Researcher: The target is a bacterial universal stress protein. Which part of it does the binder face?

Modeller: The site centers on a strand near the target's C-terminus and the loops at either end of it, flanked by two helices and the N-terminus. Every structure and binding effect we discuss is inferred by computation, and none is measured.

Researcher: The target sequence is: MYKHILVPTDGSDLSTAAIDQTLQLARTLGAKVTVLTVAEPLHFLPVTPGATVNLRADYEAHVKEDGIRILGAVEAKASTAGVPVETLQVTAGDAWQAIVDTAKAKGCDLIAMASHGRRGVSAFLMGSVTTKVLSHAKVPVLVYRS

The starting design, a 68-residue minibinder, is: NRVSVKELEIRRMPFGGILYYFVLSVIPDDDPSAEELKEYDVFIPEELDKNAVPLFLELLPGIIRVLQ

The two are predicted to dock like this:
Amino acid sequence: MYKHILVPTDGSDLSTAAIDQTLQLARTLGAKVTVLTVAEPLHFLPVTPGATVNLRADYEAHVKEDGIRILGAVEAKASTAGVPVETLQVTAGDAWQAIVDTAKAKGCDLIAMASHGRRGVSAFLMGSVTTKVLSHAKVPVLVYRS
Amino acid sequence: NRVSVKELEIRRMPFGGILYYFVLSVIPDDDPSAEELKEYDVFIPEELDKNAVPLFLELLPGIIRVLQ
């Protein structure tokens, strides 16, 4: 039933742990995994034409290099785990939108993601991206608390 | 592993969307003195409706094996 799992990452320890758990889940289920990282666009640039071009180019190069590093590490882990993986970087102002849209575009049947939750008997605590994904997802969502 | 499942509620999200919400609580067998639960949240869109329980149950073997 579950054949294609989407896992978002921002390179944090929490999202890296989510990837590790999802790779093991996918191996057991016989699923493939898409790992998505979302880069923020550069919203406010200086109006000076030459300076604007240099800042954008430097920013885009840094974001691309960062994405290559994050996703390359994931590809190595997936190879070791024997799990088919596709890695993807997108640029979007709203990470939750990119996550939901990518799950639909790739035909994912599960989203697995980290939470910023705290342990306790009190109300469930989540980061704003996770909360918005839950509001808009059309497939089941698995949230890892640690 | 000792496993318990709470079928807790239908949850309405702040920006829309209604979900079936399940908590999977797992105590590892390898640490019988442990009081720490590992908990996983599973959310299933209400629009999947009568398939919510089967969809949750199909995750269990995978989650249980990850803990081993």

How do they fit together?

Modeller: The binder's third strand pairs with the target strand, with backbone hydrogen bonds from D41 to target V143 and from F43 to target V141. The following binder loop covers target K138 to P140, and the binder helix reaches target Y2, Q24 and L25.

Researcher: What does E47K/L48M do in that binder loop?

Modeller: It comes out about level with the start, which remains the current lead. Lysine gives up the salt bridge from binder E47 to target K138, while methionine keeps leucine's contact with target P140 and adds V139. Either the bridge matters little or the added packing offsets its loss.

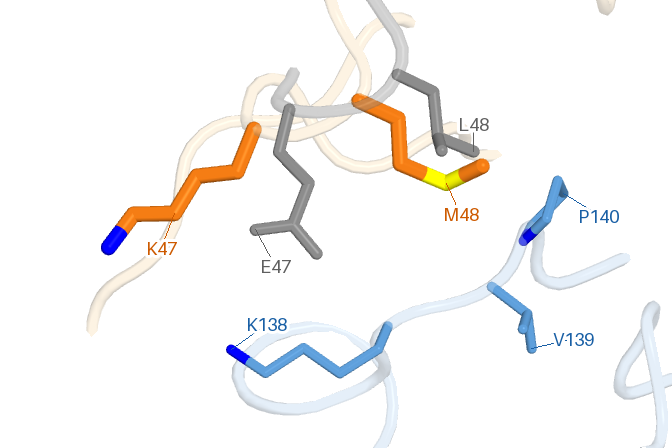
E47K/L48M near target K138, V139 and P140, with old side chains in gray, new ones in orange and target residues in blue. Here and below, any dashes link polar atoms that lie close in one sampled model; a bond that most other predictions lack is treated as absent in the text.

Researcher: And E47T/L48I at the same positions?

Modeller: That variant falls behind in the prediction and is dropped. It has no reliable placement on the target, so I cannot say what replaces the old contacts with target K138 and P140, or which substitution is responsible.

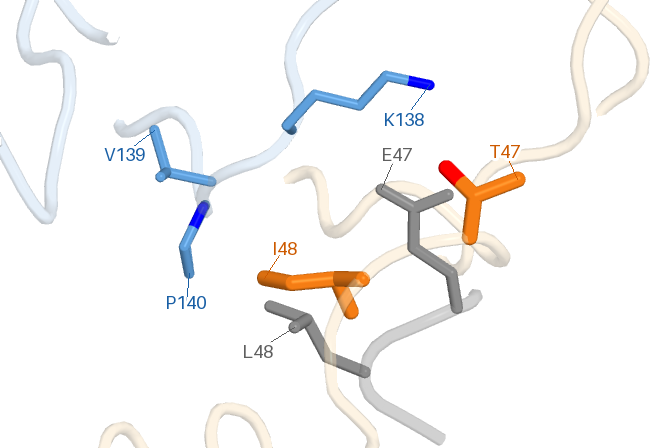
E47T/L48I with target K138, V139 and P140.

Researcher: What about P54E/I63A in the binder helix?

Modeller: It comes out far ahead in the prediction and becomes the current lead. Binder I63 only grazes target L25, whereas the smaller alanine sits against target T28 and L29. Binder F56 gains target P140 and binder L67 gains target Q24 and L25, although binder L59 loses target Y2 and binder V66 loses target Q24.

Position 54 has no lasting target contact either way. Removing proline may regularize the helix, and alanine may let it settle differently, but the two effects cannot be separated.

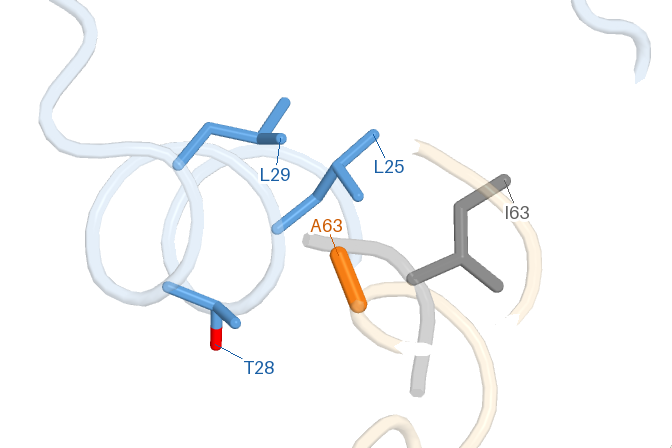
I63A near target L25, T28 and L29, with the old binder superimposed on the new pose.

Researcher: How does Y20F, in the binder's second strand, fare?

Modeller: It is computed to be highly favorable and joins P54E/I63A in the current lead. The substitution removes only a hydroxyl, and neither ring holds a contact with the target, yet the pose shifts. Binder F15 now rests on target L134 and S135, which binder M13 leaves, and binder L19 also leaves target L134. Binder Y21 gains target R145. A less polar ring might alter the binder's internal packing, but that is an inference.

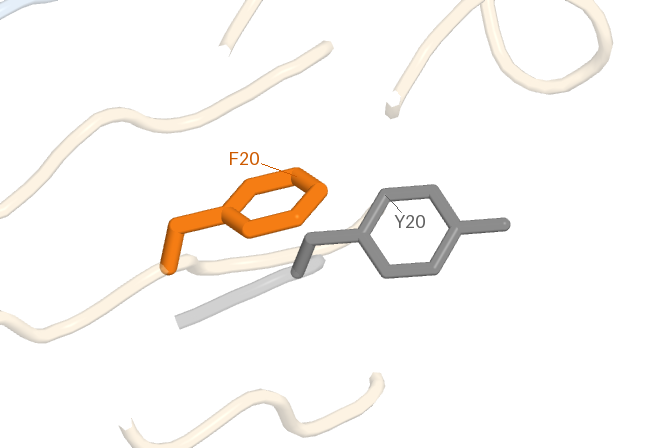
Y20F with the old binder superimposed on the new pose and no target residue near enough to draw.

Researcher: What happens with Y21W/L59V, in that strand and the helix?

Modeller: The prediction hardly moves, so the current lead stays. Tryptophan keeps tyrosine's contact with target R145 and extends to G120 and V121, while binder E39 gains a hydrogen bond to the target G120 backbone. Binder L59 lies against target Y2 and L110 in the current lead, and valine trades L110 for L142. The added contacts bring no net predicted benefit.

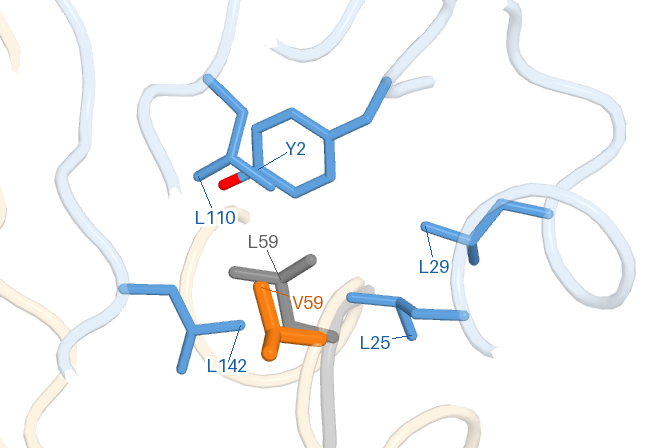
L59V among target Y2, L25, L29, L110 and L142.

Researcher: And K50P, in the loop before the binder helix?

Modeller: It is predicted to be tolerated, with no gain to carry forward. Neither residue has a persistent target contact, and the loop apparently accommodates proline's restricted backbone.

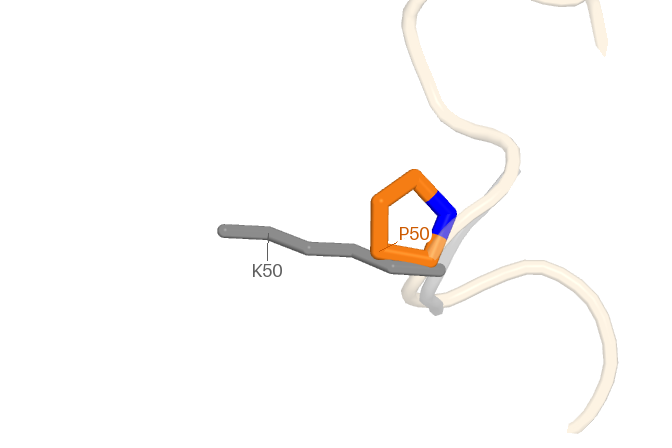
K50P, with no target residue close enough to show.

Researcher: How about F43Q/P45Q, in and just after the binder's third strand?

Modeller: That pair is predicted to be severely damaging. In the current lead, F43 lies against target L134 and V141, and binder P45 covers target K138, V139 and P140. The variant has no dependable pose. Polar amides probably suit this largely nonpolar patch poorly, though neither substitution is isolated.

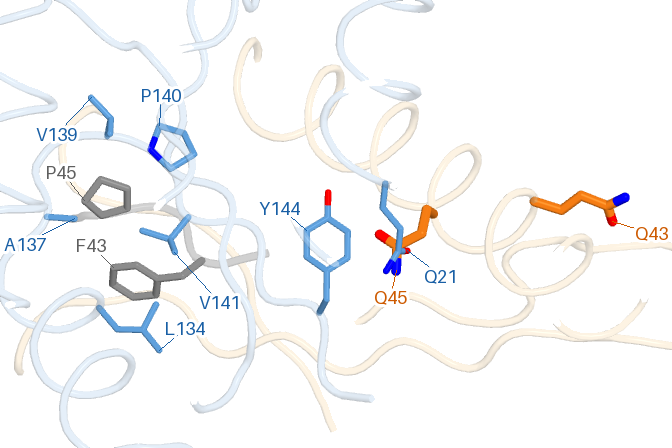
F43Q/P45Q overlaid on the earlier pose, with target residues including L134, V139, P140 and V141.

Researcher: What does E39A/V66S do, in the third strand and the helix?

Modeller: It is computed to be about neutral and is not kept. Alanine preserves glutamate's packing and backbone hydrogen bond with target R145, suggesting that the acid is dispensable. Serine keeps valine's contact with target Q24 but loses the nonpolar L25.

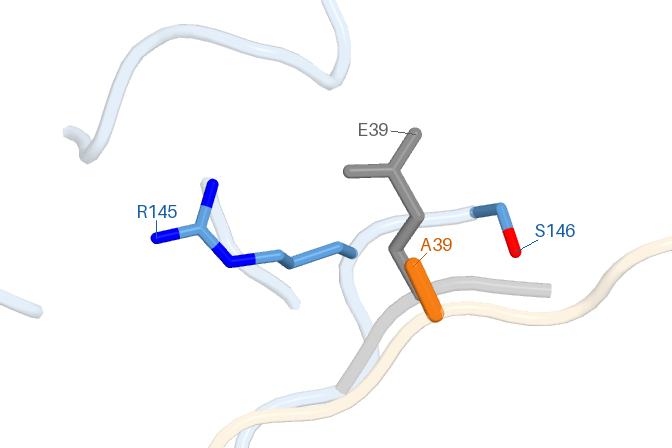
E39A beside target R145 and S146.

Researcher: And L48Y, back in the binder loop?

Modeller: It roughly ties with the current lead in the prediction, so leucine stays. Both side chains rest on target P140, and the larger ring finds no additional partner.

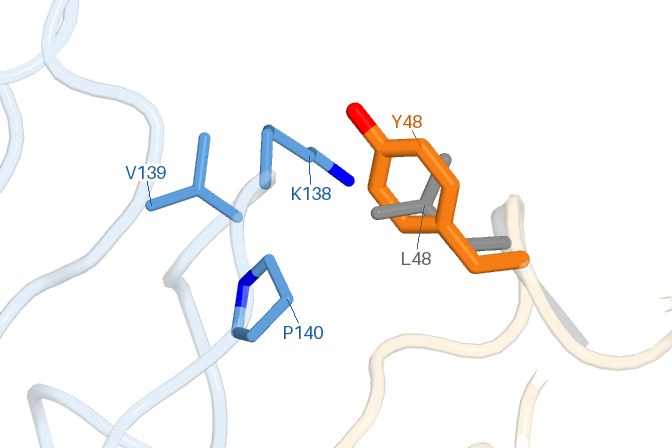
L48Y near target K138, V139 and P140.

Researcher: What comes of F43I/I44W in the third strand?

Modeller: It comes out far behind in the prediction. Binder I43 keeps the backbone bond to target V141 and the contact with L134, but loses the packing against V141. Binder W44 retains target P140 and adds Y2. Elsewhere, binder D41 loses its packing with target V143, binder E47 loses its packing with target K138, and binder L59 moves from target L110 to L25. The missing ring at 43, the extra bulk at 44, or both may disturb the fit.

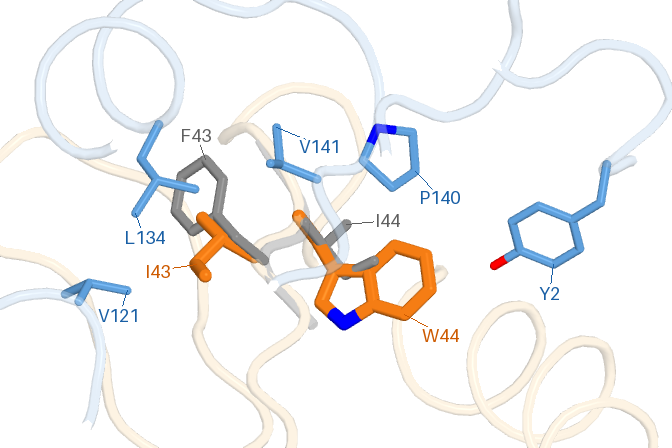
F43I/I44W with target Y2, V121, L134, P140 and V141.

Researcher: How does E39R/L55A compare?

Modeller: The pair is predicted to be tolerated, leaving the current lead unchanged. Despite the charge reversal, arginine keeps the packing and backbone bond with target R145, and also reaches F124. In the binder helix, residue 55 hydrogen bonds to target Y2 through its backbone, which alanine can do as well as leucine.

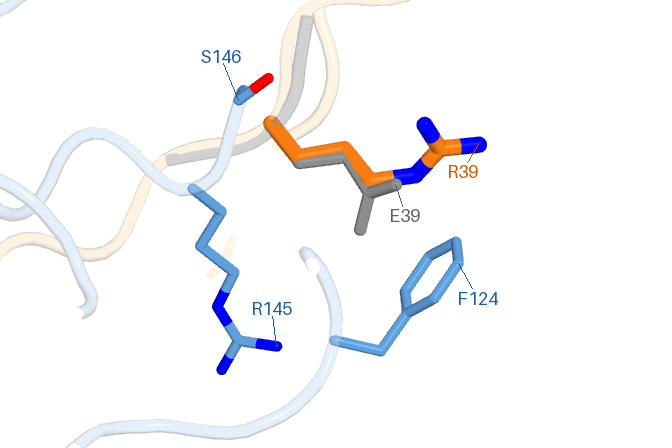
E39R beside target F124, R145 and S146.

Researcher: What about A63R in the helix?

Modeller: It is computed to be unfavorable, so alanine stays. In the current lead's pose, A63 only brushes target L25. Arginine hydrogen bonds to target Q21, including its backbone, but binder V66 loses target L25. A long side chain may keep the helix from seating closely, at a cost the new bonds do not repay.

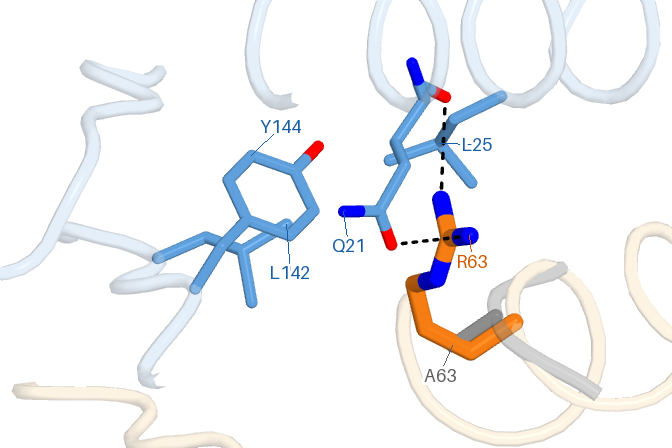
A63R near target Q21, L25, L142 and Y144.

Researcher: And E39D?

Modeller: There is essentially no predicted change, and it is not adopted. The shorter acid makes the same backbone bond and packing with target R145, consistent with side-chain length mattering little here.

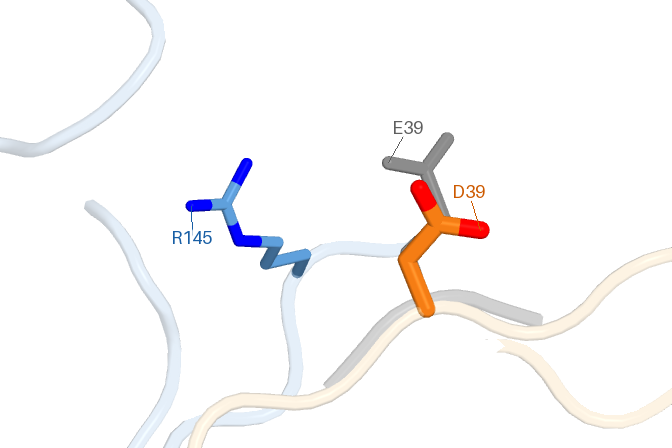
E39D beside target R145.

Researcher: What does L48I do alone?

Modeller: It comes out level in the prediction, and the current lead stands. Isoleucine keeps target P140 and adds V139, while binder L55 gains target M1. This hints that the E47T/L48I setback involves threonine or the combination, although that variant is built on the starting design.

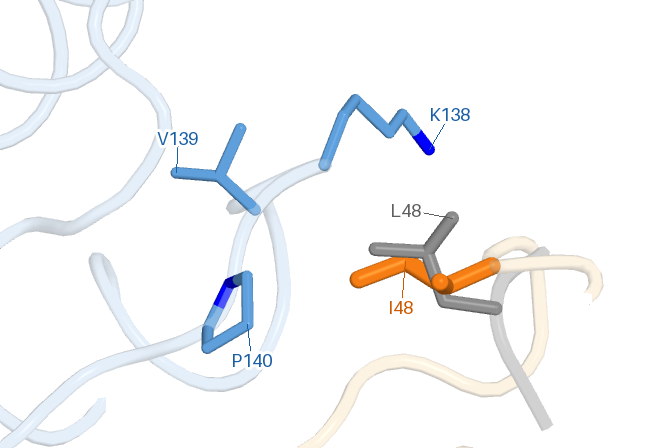
L48I with target K138, V139 and P140.

Researcher: How does E39Q/L59F fare?

Modeller: The prediction puts it behind the current lead. Glutamine keeps the interactions with target R145 and adds a backbone hydrogen bond to S146. Phenylalanine abandons leucine's partners, target Y2 and L110, for L25 and L142. Given the tolerance at binder position 39, the bulky ring is the likelier cause, but it is not isolated.

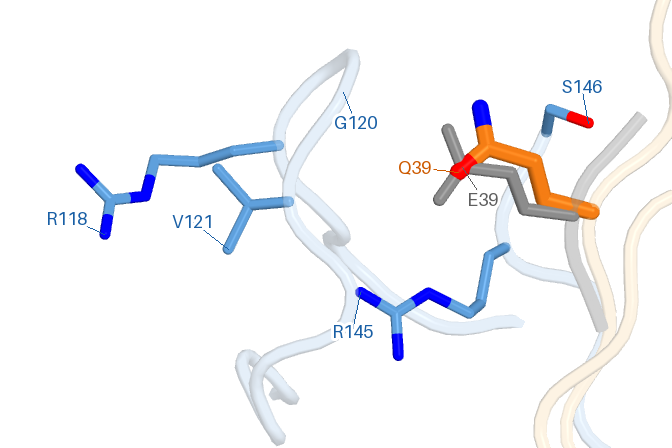
E39Q with target R118, G120, V121, R145 and S146.

Researcher: And E39M/Y40L, side by side in the third strand?

Modeller: Together they are computed to be neutral, and neither is kept. Methionine also preserves the interactions with target R145 and adds the backbone bond to S146. Binder Y40 touches target L142 and Y144, whereas leucine reaches only Y144, so the ring seems replaceable in this pairing.

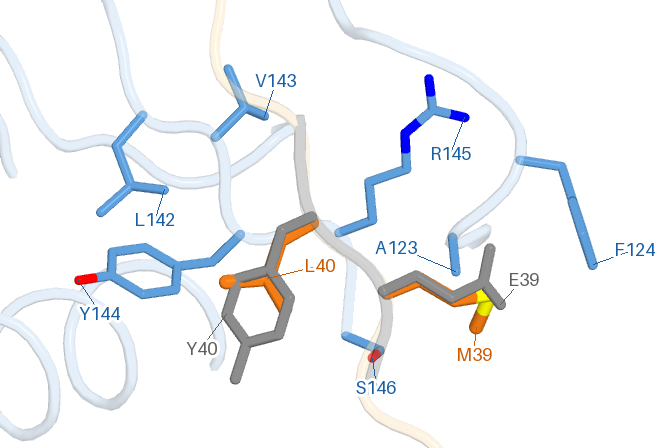
E39M/Y40L with target residues including L142, Y144, R145 and S146.

Researcher: What happens with F43E/L59Y?

Modeller: It is computed to be strongly unfavorable and is discarded. No trustworthy pose emerges, so only the old contacts guide us. Glutamate would bring a charge to the nonpolar target L134 and V141, and tyrosine would need more room than leucine beside target Y2 and L110. Either could contribute.

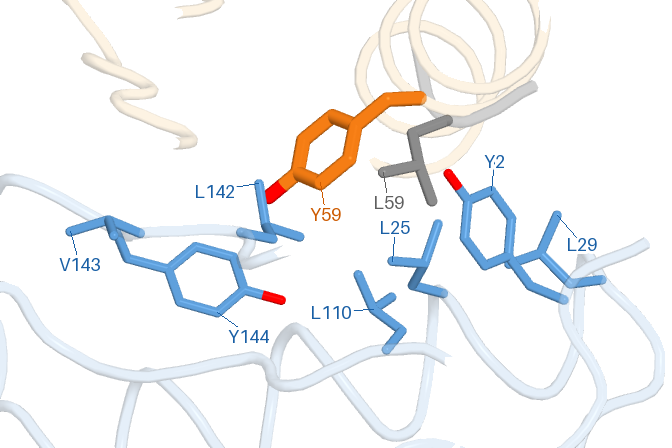
L59Y overlaid on the earlier pose, with target residues including Y2, L25, L110 and L142.

Researcher: And E47D in the binder loop?

Modeller: It is predicted to be tolerated, without displacing the current lead. Glutamate lies against target K138 and forms a salt bridge, while the shorter aspartate scarcely reaches it. As with E47K/L48M, the bridge appears to contribute little.

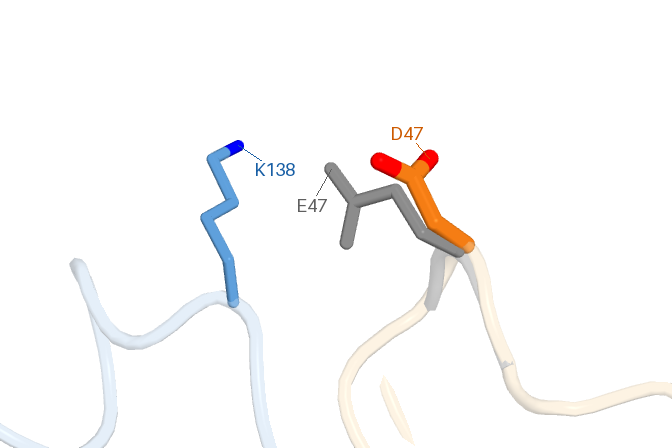
E47D beside target K138.

Researcher: Which design is best overall?

Modeller: The one carrying Y20F/P54E/I63A, which comes out far ahead of the start in the prediction and has a confidently modelled interface. Its sequence is: NRVSVKELEIRRMPFGGILFYFVLSVIPDDDPSAEELKEYDVFIPEELDKNAVELFLELLPGAIRVLQ

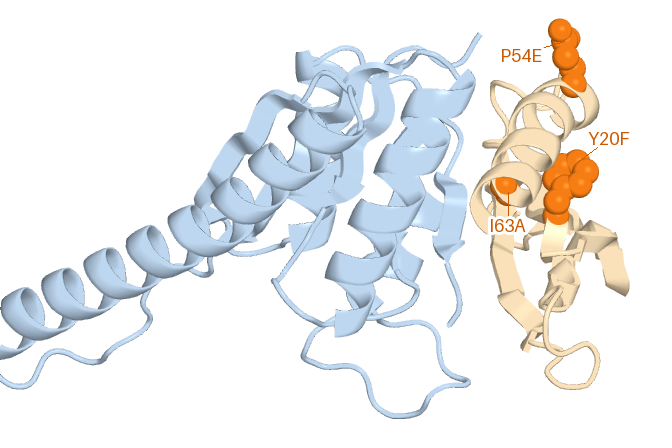
The final complex, with the target in pale blue, the binder in pale orange and the side chains of Y20F/P54E/I63A as orange spheres.

Researcher: What does this target want from a binder?

Modeller: The predictions favor a paired strand with nonpolar packing around it. Binder positions 39, 41 and 43 make backbone bonds to target R145, V143 and V141, and binder D41 adds a salt bridge to target R145. Binder F43 and F15 cover target L134, binder I44, P45 and L48 gather around target P140, and binder L59 meets target Y2 and L110.

They also favor phenylalanine over tyrosine at binder position 20, a small residue at 63 and, less certainly, an aliphatic one at 59. Glutamate at 54 is favored only as part of a pair with A63. Binder position 39 accepts many side chains, 48 accepts several hydrophobic ones, and the salt bridge from 47 looks optional.

The predictions argue against arginine at binder position 63 and probably against aromatic rings at 59. Above all, they favor keeping F43 and its nonpolar neighbors: every variant replacing it falls far behind, although each also carries a second substitution.